The binder covers a surface of AlpA, a phage transcriptional regulator from Spirochaetales, formed by a helix and a nearby loop and dotted with lysines. All structures and binding effects here are predictions from computer-built interfaces, not measurements.

The target sequence, possibly one domain of the protein: MEAVQKPLDVDGAAQFTGLKKSYLYKLIHLGKIPCYKPTGGKVFFTQADLETFIFRGRQSADYEIRNGMDTQLTRGVV

The starting design, a 92-residue minibinder: SPSAEAVRKFLEEIVKEAKEAKSPKEALKANVELAKENGLEGVLEILEDFDDVDEFKSKADVVKFVGEIAPQIEGADELKPLVEAAAAEVNS

In silico complex, binder last:
Amino acid sequence: MEAVQKPLDVDGAAQFTGLKKSYLYKLIHLGKIPCYKPTGGKVFFTQADLETFIFRGRQSADYEIRNGMDTQLTRGVV
Amino acid sequence: SPSAEAVRKFLEEIVKEAKEAKSPKEALKANVELAKENGLEGVLEILEDFDDVDEFKSKADVVKFVGEIAPQIEGADELKPLVEAAAAEVNS
């Protein structure tokens, strides 16, 4: 069983991600980030969903490429 | 509550301004001024910071966005049903 995720409101999400609240409200409006509206009004997030959003498009470090840890850059062309 | 009354007035005004605005950006700028006039400091904080290059699809999209966040921020969620009607009115 995974641990229960502690919900974050928009203020908490901004603090956690470093994103502006205005941008978070925009993402909610555009449907680009998962969120929860338990009462239909106030919005909440899980930390996991915020992490997934913020860490998309990971850029590998040189040591990771050198060590073969990022296989996505070297996947076959054929 | 006093918050709900201010939000209700604000929602009516953003619809009127959107009908007259020439663009989504002009409508948003008008909404900033309306938030100031109605004392909606939480809404103002968000809207002032919202001058990034993001595009709204239409003036009605601006009304929908602002109308959705204002009741939530100011604690007037009973007004949320007015948002869909407000956005539809701008499109008419």

Each mutant is built from and compared with the reference, the best design so far.

Following p.Ile46Val and p.Asp77Tyr, how does the binder compare with the reference? Prediction: It binds comparably, so neither mutation is kept. In the binder's third helix, the shorter valine still meets target Ser22 and Tyr25 but no longer reaches Lys21. In the fifth helix, tyrosine rests against target Lys42, which aspartate only grazes. The loss and gain may cancel, or both may matter little.

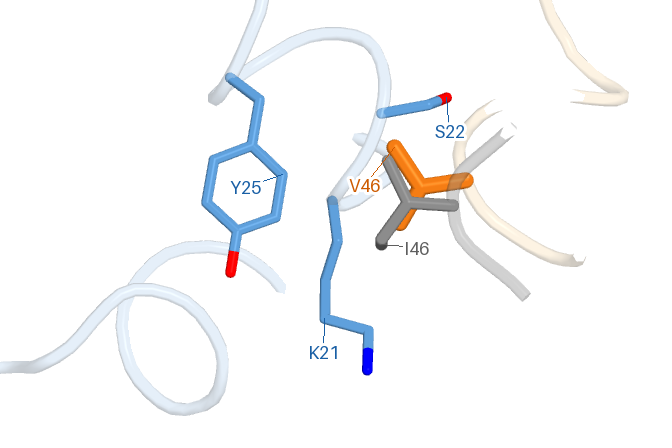
The p.Ile46Val site, old side chain gray and new orange, with target Lys21, Ser22 and Tyr25 in blue. The close-ups each come from a single predicted structure, whose polar contacts are dashed; a bond that most other predictions lack is treated as absent in the text.

Do p.Glu55Ile and p.Lys80Ala weaken or strengthen binding? Prediction: They strengthen it, and this mutant becomes the reference. Loop residue Glu55 hardly reaches target Lys26, whereas isoleucine lies against Lys26 and Leu30, plausibly a good match for their nonpolar carbons. Ala80, in the fifth helix, gives up lysine's contact with target Gly40 but removes a positive charge near a lysine-rich surface. Binder Asp52 also gains a salt bridge to target Lys26. Either mutation could be responsible.

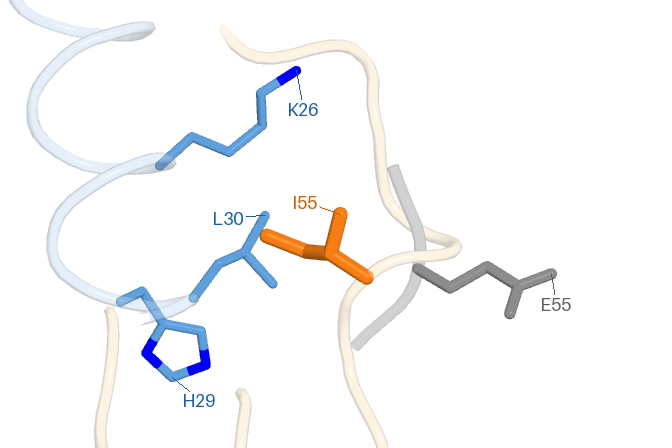
The p.Glu55Ile site with target Lys26, His29 and Leu30, the old binder overlaid on the new pose.

Are p.Ile69Val and p.Gln72Met likely to make the binder stickier? Prediction: No, likely far less sticky, and the reference stands. Both lie in the fourth helix. Valine still touches target Tyr25, and methionine reaches Tyr25 and Ile28, but its side chain cannot replace glutamine's hydrogen bond to the backbone of target Val43. That loss may contribute, as may the disappearance of binder Asp52's salt bridge.

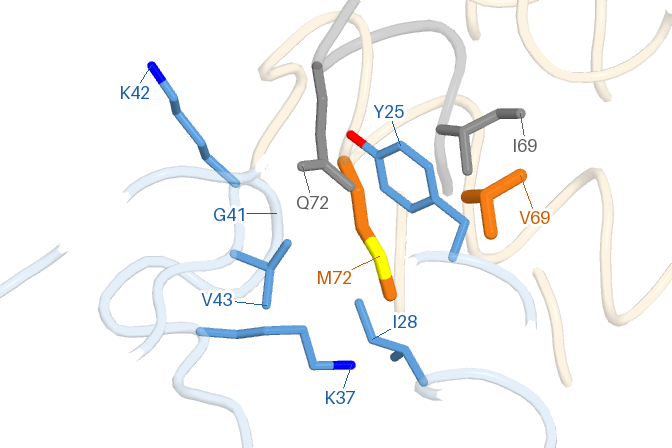
The p.Gln72Met and p.Ile69Val sites with target Tyr25, Ile28, Lys42 and Val43.

With p.Asp52Tyr and p.Asp77Asn, how does binding compare? Prediction: It is much worse, and both are discarded. The mutant has no reliable modelled placement, so its contacts are unknown. In the reference, Asp52 pairs with target Lys26 and Asp77 sits near Lys42; removing two negative charges plausibly reduces attraction to this positive surface.

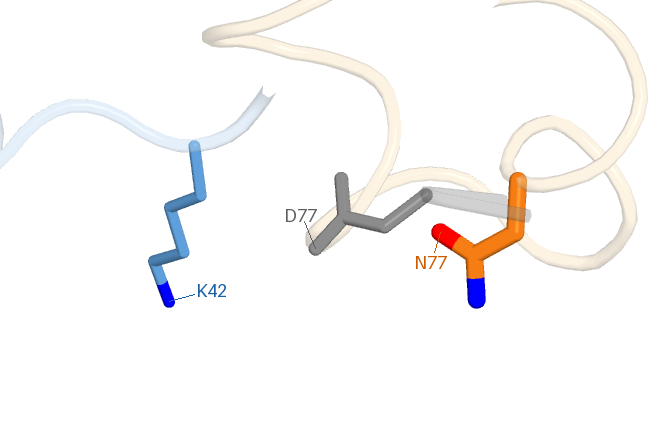
The p.Asp77Asn site near target Lys42, with the mutant overlaid on the reference pose.

Do p.Asp49Leu and p.Asp61Tyr weaken or strengthen binding? Prediction: They weaken it greatly and are dropped. Asp49, in the third helix, forms a salt bridge with target Lys20 and a hydrogen bond with Ser22, neither of which leucine's side chain can make. Tyrosine replaces the fourth-helix aspartate that hydrogen-bonds to target His29. No dependable pose emerges to show which change matters more.

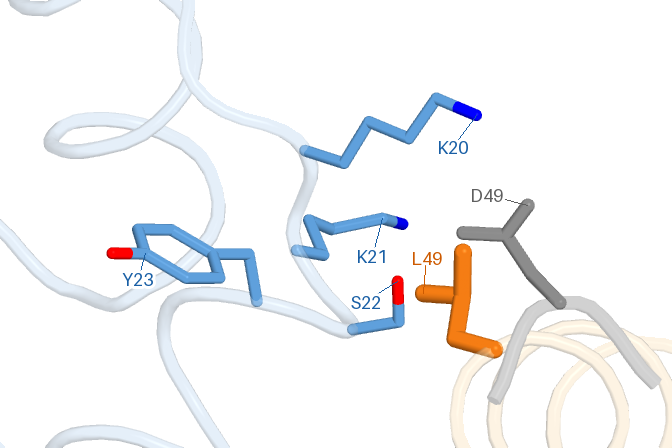
The p.Asp49Leu site with target Lys20 and Ser22, overlaid on the reference pose.

Is p.Ile46Trp likely to make the binder stickier? Prediction: No, likely much less sticky, so isoleucine stays. It nestles against target Lys21, Ser22 and Tyr25, while the tryptophan mutant cannot be placed with confidence. Since the smaller valine appears tolerated, the large ring probably exceeds the space available.

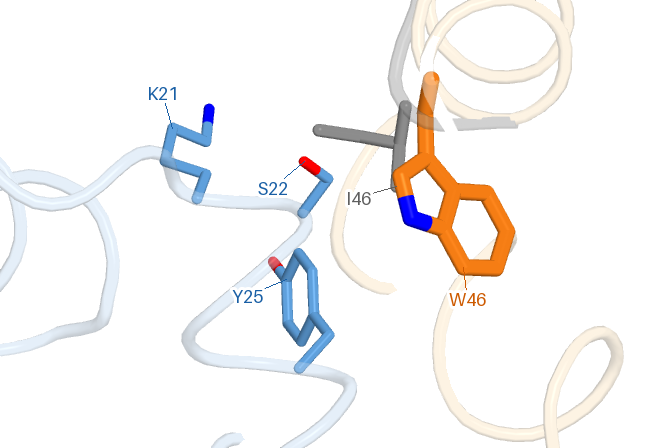
The p.Ile46Trp site with target Lys21, Ser22 and Tyr25.

Following p.Glu68Leu and p.Ala86Leu, how does the binder compare? Prediction: It binds far worse, leaving the reference unchanged. Leucine removes the salt bridge between Glu68, in the fourth helix, and target Lys37. Ala86, in the fifth, has no consistent target contact, though a larger residue could disturb the binder's own packing. With the pose uncertain, the cause remains open.

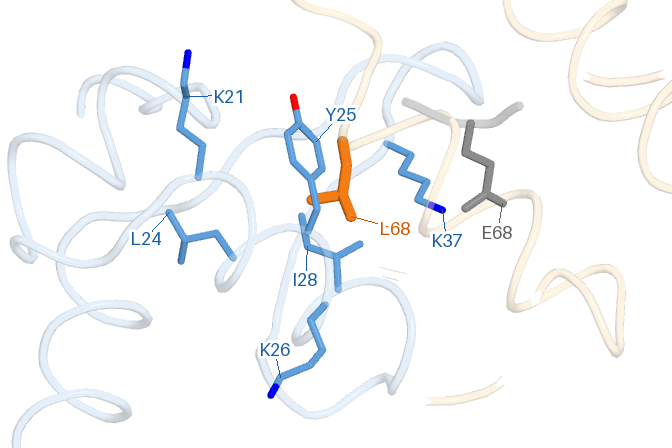
The p.Glu68Leu site with target Tyr25, Ile28 and Lys37, overlaid on the reference pose.

Do p.Asp52Phe and p.Gln72Lys weaken or strengthen binding? Prediction: They weaken it sharply, and neither is retained. Phenylalanine cannot form Asp52's salt bridge to target Lys26. Lysine replaces the glutamine bonded to target Val43 and brings positive charge close to Lys42. Both changes could be unfavorable, but there is no trustworthy pose to check.

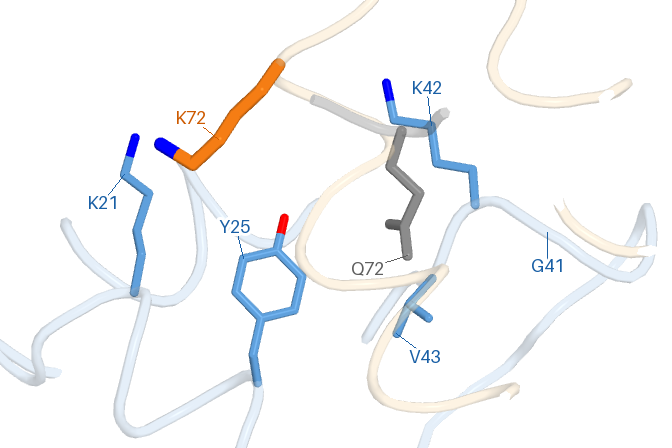
The p.Gln72Lys site with target Gly41, Lys42 and Val43, overlaid on the reference pose.

Are p.Asp49Asn and p.Phe56Leu likely to make the binder stickier? Prediction: No, likely far less sticky, with no settled pose, so both are dropped. Asparagine keeps aspartate's size but lacks the charge that pairs with target Lys20. Leucine removes the loop ring that leans on target His29. Both replacements of Asp49 accompany large declines, suggesting its charge matters, although neither is tested alone.

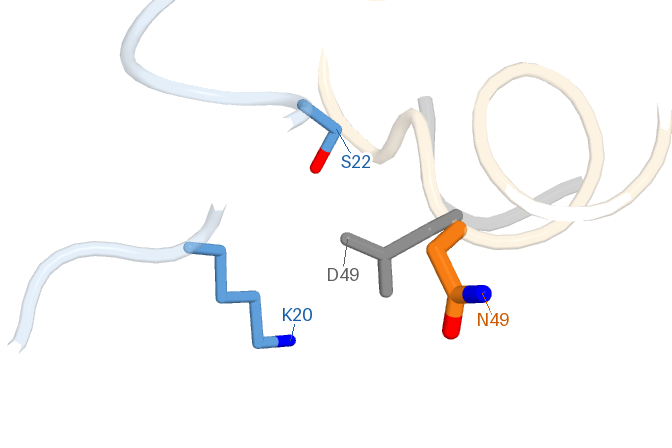
The p.Asp49Asn site with target Lys20 and Ser22.

With p.Phe65Tyr and p.Glu68Tyr, how does binding compare? Prediction: It is worse, and the reference holds. Tyr65, in the fourth helix, keeps phenylalanine's contacts with target Tyr25 and His29. Tyr68 surrenders the salt bridge to target Lys37 and merely brushes Gly40. That exchange may be a poor one, or the added hydroxyl at 65 may fit badly.

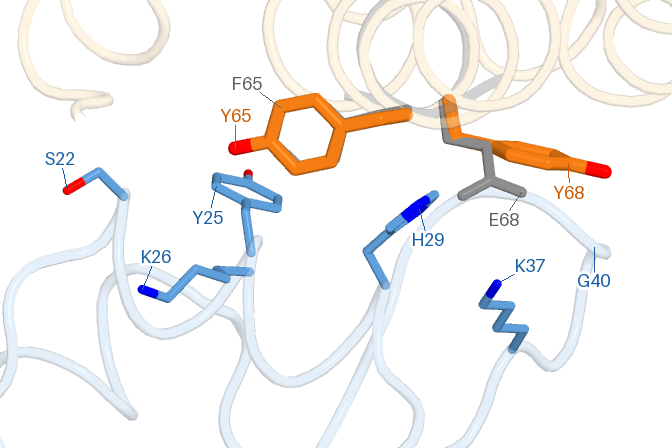
The p.Phe65Tyr and p.Glu68Tyr sites with target Tyr25, His29, Lys37 and Gly40.

Does p.Asp61Asn weaken or strengthen binding? Prediction: It weakens it greatly, so aspartate remains. Asp61 hydrogen-bonds to target His29, and its nearly same-sized, neutral replacement leaves no convincing pose. Because this mutation comes alone, it points to a need for the carboxylate, perhaps as a stronger hydrogen-bond acceptor or for its charge.

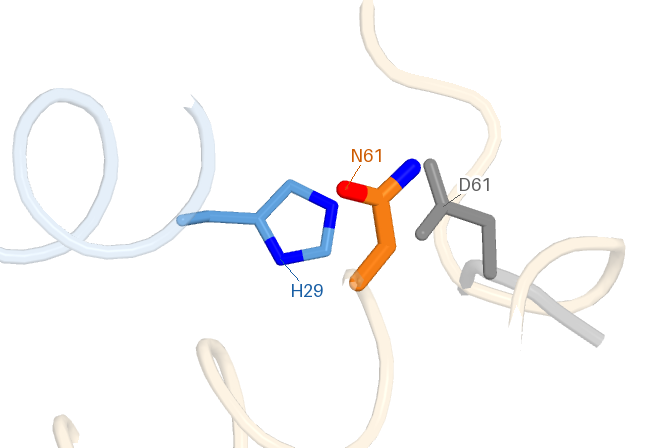
The p.Asp61Asn site with target His29, overlaid on the reference pose.

Is p.Glu68Met likely to make the binder stickier? Prediction: Yes, likely stickier, and this mutant is the new reference. The salt bridge to target Lys37 goes, but methionine settles against target Tyr25 and Ile28. Covering that nonpolar patch seems worth more than the charge pair. The leucine and tyrosine mutants, each carrying a second mutation, show no such benefit, so methionine's flexible, unbranched shape may matter.

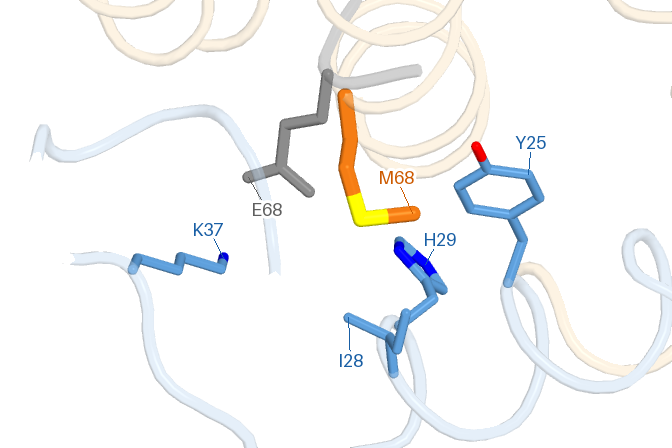
The p.Glu68Met site with target Tyr25, Ile28, His29 and Lys37.

Following p.Gln72Asn and p.Gly75Asn, how does the binder compare? Prediction: It binds much worse, and the pair is set aside. Asparagine shortens the side chain bonded to target Val43 while keeping its amide. Gly75 has no stable target contact, but its loop may need glycine's backbone freedom. The placement is too uncertain to separate these effects.

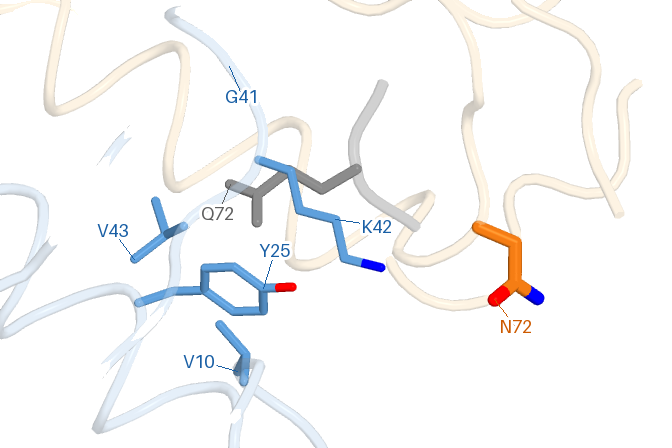
The p.Gln72Asn site with target Tyr25, Lys42 and Val43, overlaid on the reference pose.

Do p.Phe65Leu and p.Gln72His weaken or strengthen binding? Prediction: They weaken it severely and are not carried forward. Leucine removes the flat ring lying against target Tyr25 and His29, while histidine puts a rigid ring where an amide meets the backbone of target Val43. Either might spoil the fit, though no reliable pose shows how.

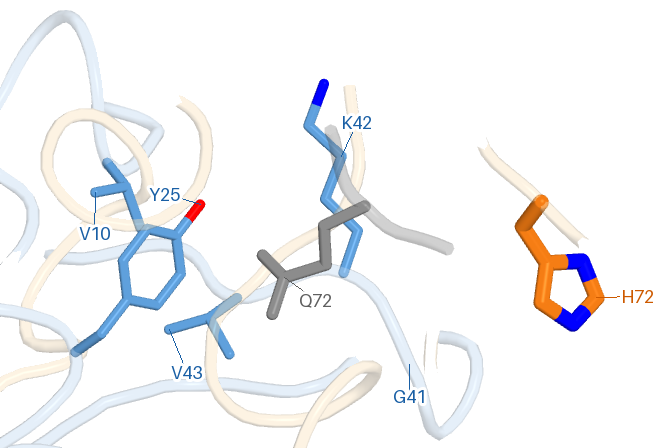
The p.Gln72His site with target Tyr25, Lys42 and Val43, overlaid on the reference pose.

Are p.Phe65Trp and p.Asp77Gln likely to make the binder stickier? Prediction: No, likely far less sticky, so the reference stays. Tryptophan keeps the contacts with target Tyr25 and His29 and adds a hydrogen bond to the Tyr25 backbone. Gln77, like aspartate, only skims target Lys42. These contacts do not explain the decline; extra bulk or lost negative charge might.

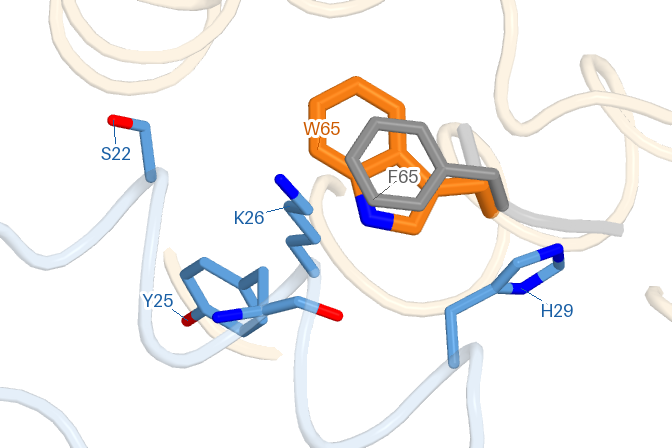
The p.Phe65Trp site with target Ser22, Tyr25, Lys26 and His29.

With p.Pro71Ile and p.Gln72Asn, how does binding compare? Prediction: It is better, and this mutant becomes the reference. In the fourth helix, isoleucine touches target Gly41, where proline makes no lasting contact. Asn72 keeps the hydrogen bond to the target's Val43 backbone and adds one to Tyr25, while binder Asp77 gains one to target Thr39. Since Asn72 fares poorly alongside p.Gly75Asn, its partner mutation evidently matters. Replacing proline may let the helix settle closer, but neither change is isolated.

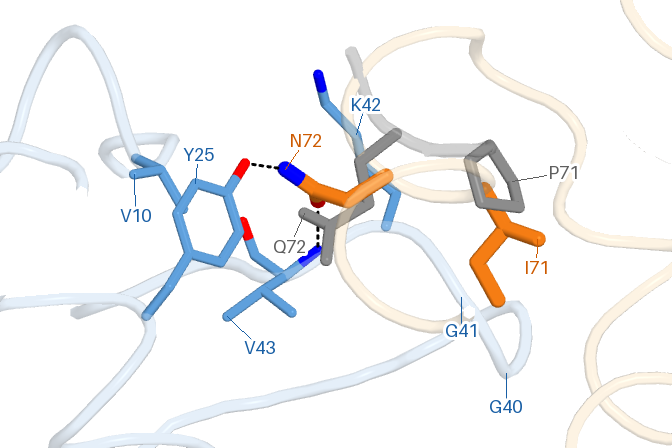
The p.Gln72Asn and p.Pro71Ile sites with target Tyr25, Gly41, Lys42 and Val43.

Do p.Phe65Tyr and p.Met68Leu weaken or strengthen binding? Prediction: They weaken it, and both are discarded. Tyr65 still meets target Tyr25 and His29, but Leu68 lies against Lys37, Gly41 and Val43 instead of methionine's Tyr25 and Ile28. Binder Ile46 also loses touch with target Tyr25, and Asn72 loses its hydrogen bond to it. A looser hold on that ring may explain the decline.

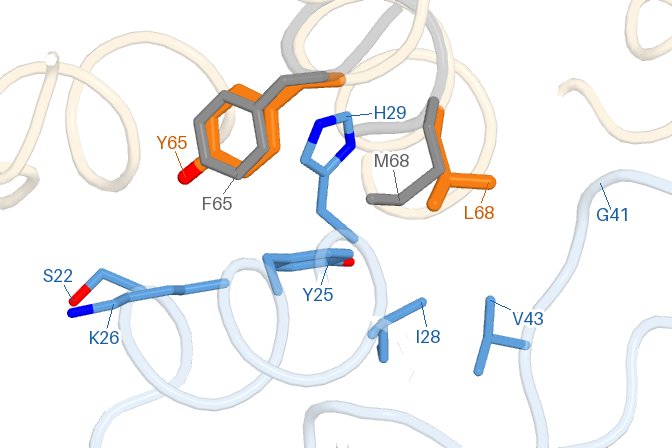
The p.Met68Leu and p.Phe65Tyr sites with target Tyr25, Ile28, His29 and Val43.

The best design overall carries p.Glu55Ile, p.Lys80Ala, p.Glu68Met, p.Pro71Ile and p.Gln72Asn. It is predicted to bind far better than the starting design, with a confidently modelled interface.

Its sequence: SPSAEAVRKFLEEIVKEAKEAKSPKEALKANVELAKENGLEGVLEILEDFDDVDIFKSKADVVKFVGMIAINIEGADELAPLVEAAAAEVNS

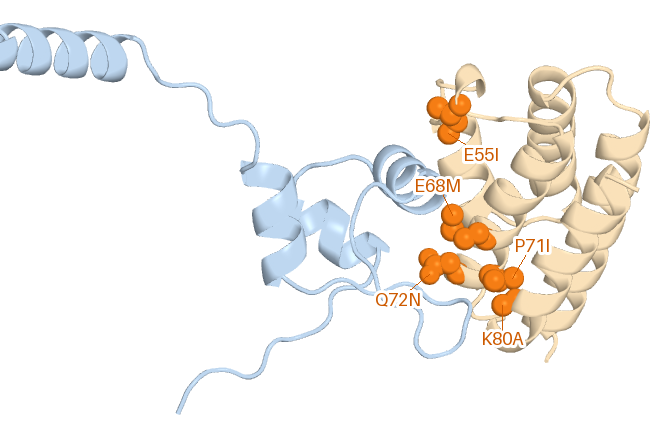
The final complex, target pale blue and binder pale orange, with side chains that differ from the start as orange spheres.

For this target, the predictions favor a nonpolar center around its Tyr25, supplied by binder Ile46, Phe65, Met68 and Ile69. Methionine also covers target Ile28, and binder Ile55 extends the packing to Leu30. Around this center they favor acidic residues: binder Glu45, Asp49 and Asp52 pair with target Lys21, Lys20 and Lys26 respectively, and Asp61 bonds to His29. Along the target's loop from Thr39 to Val43, the preferred arrangement combines an amide at binder position 72 with Ile71, Asp77 and a small Ala80.

The clearest things to avoid are tryptophan at binder position 46 and a neutral amide at 61. Evidence from paired mutations also argues against replacing Asp49, Asp52, Phe65 or Gly75, against leucine or tyrosine at 68, and against methionine, lysine or histidine at 72.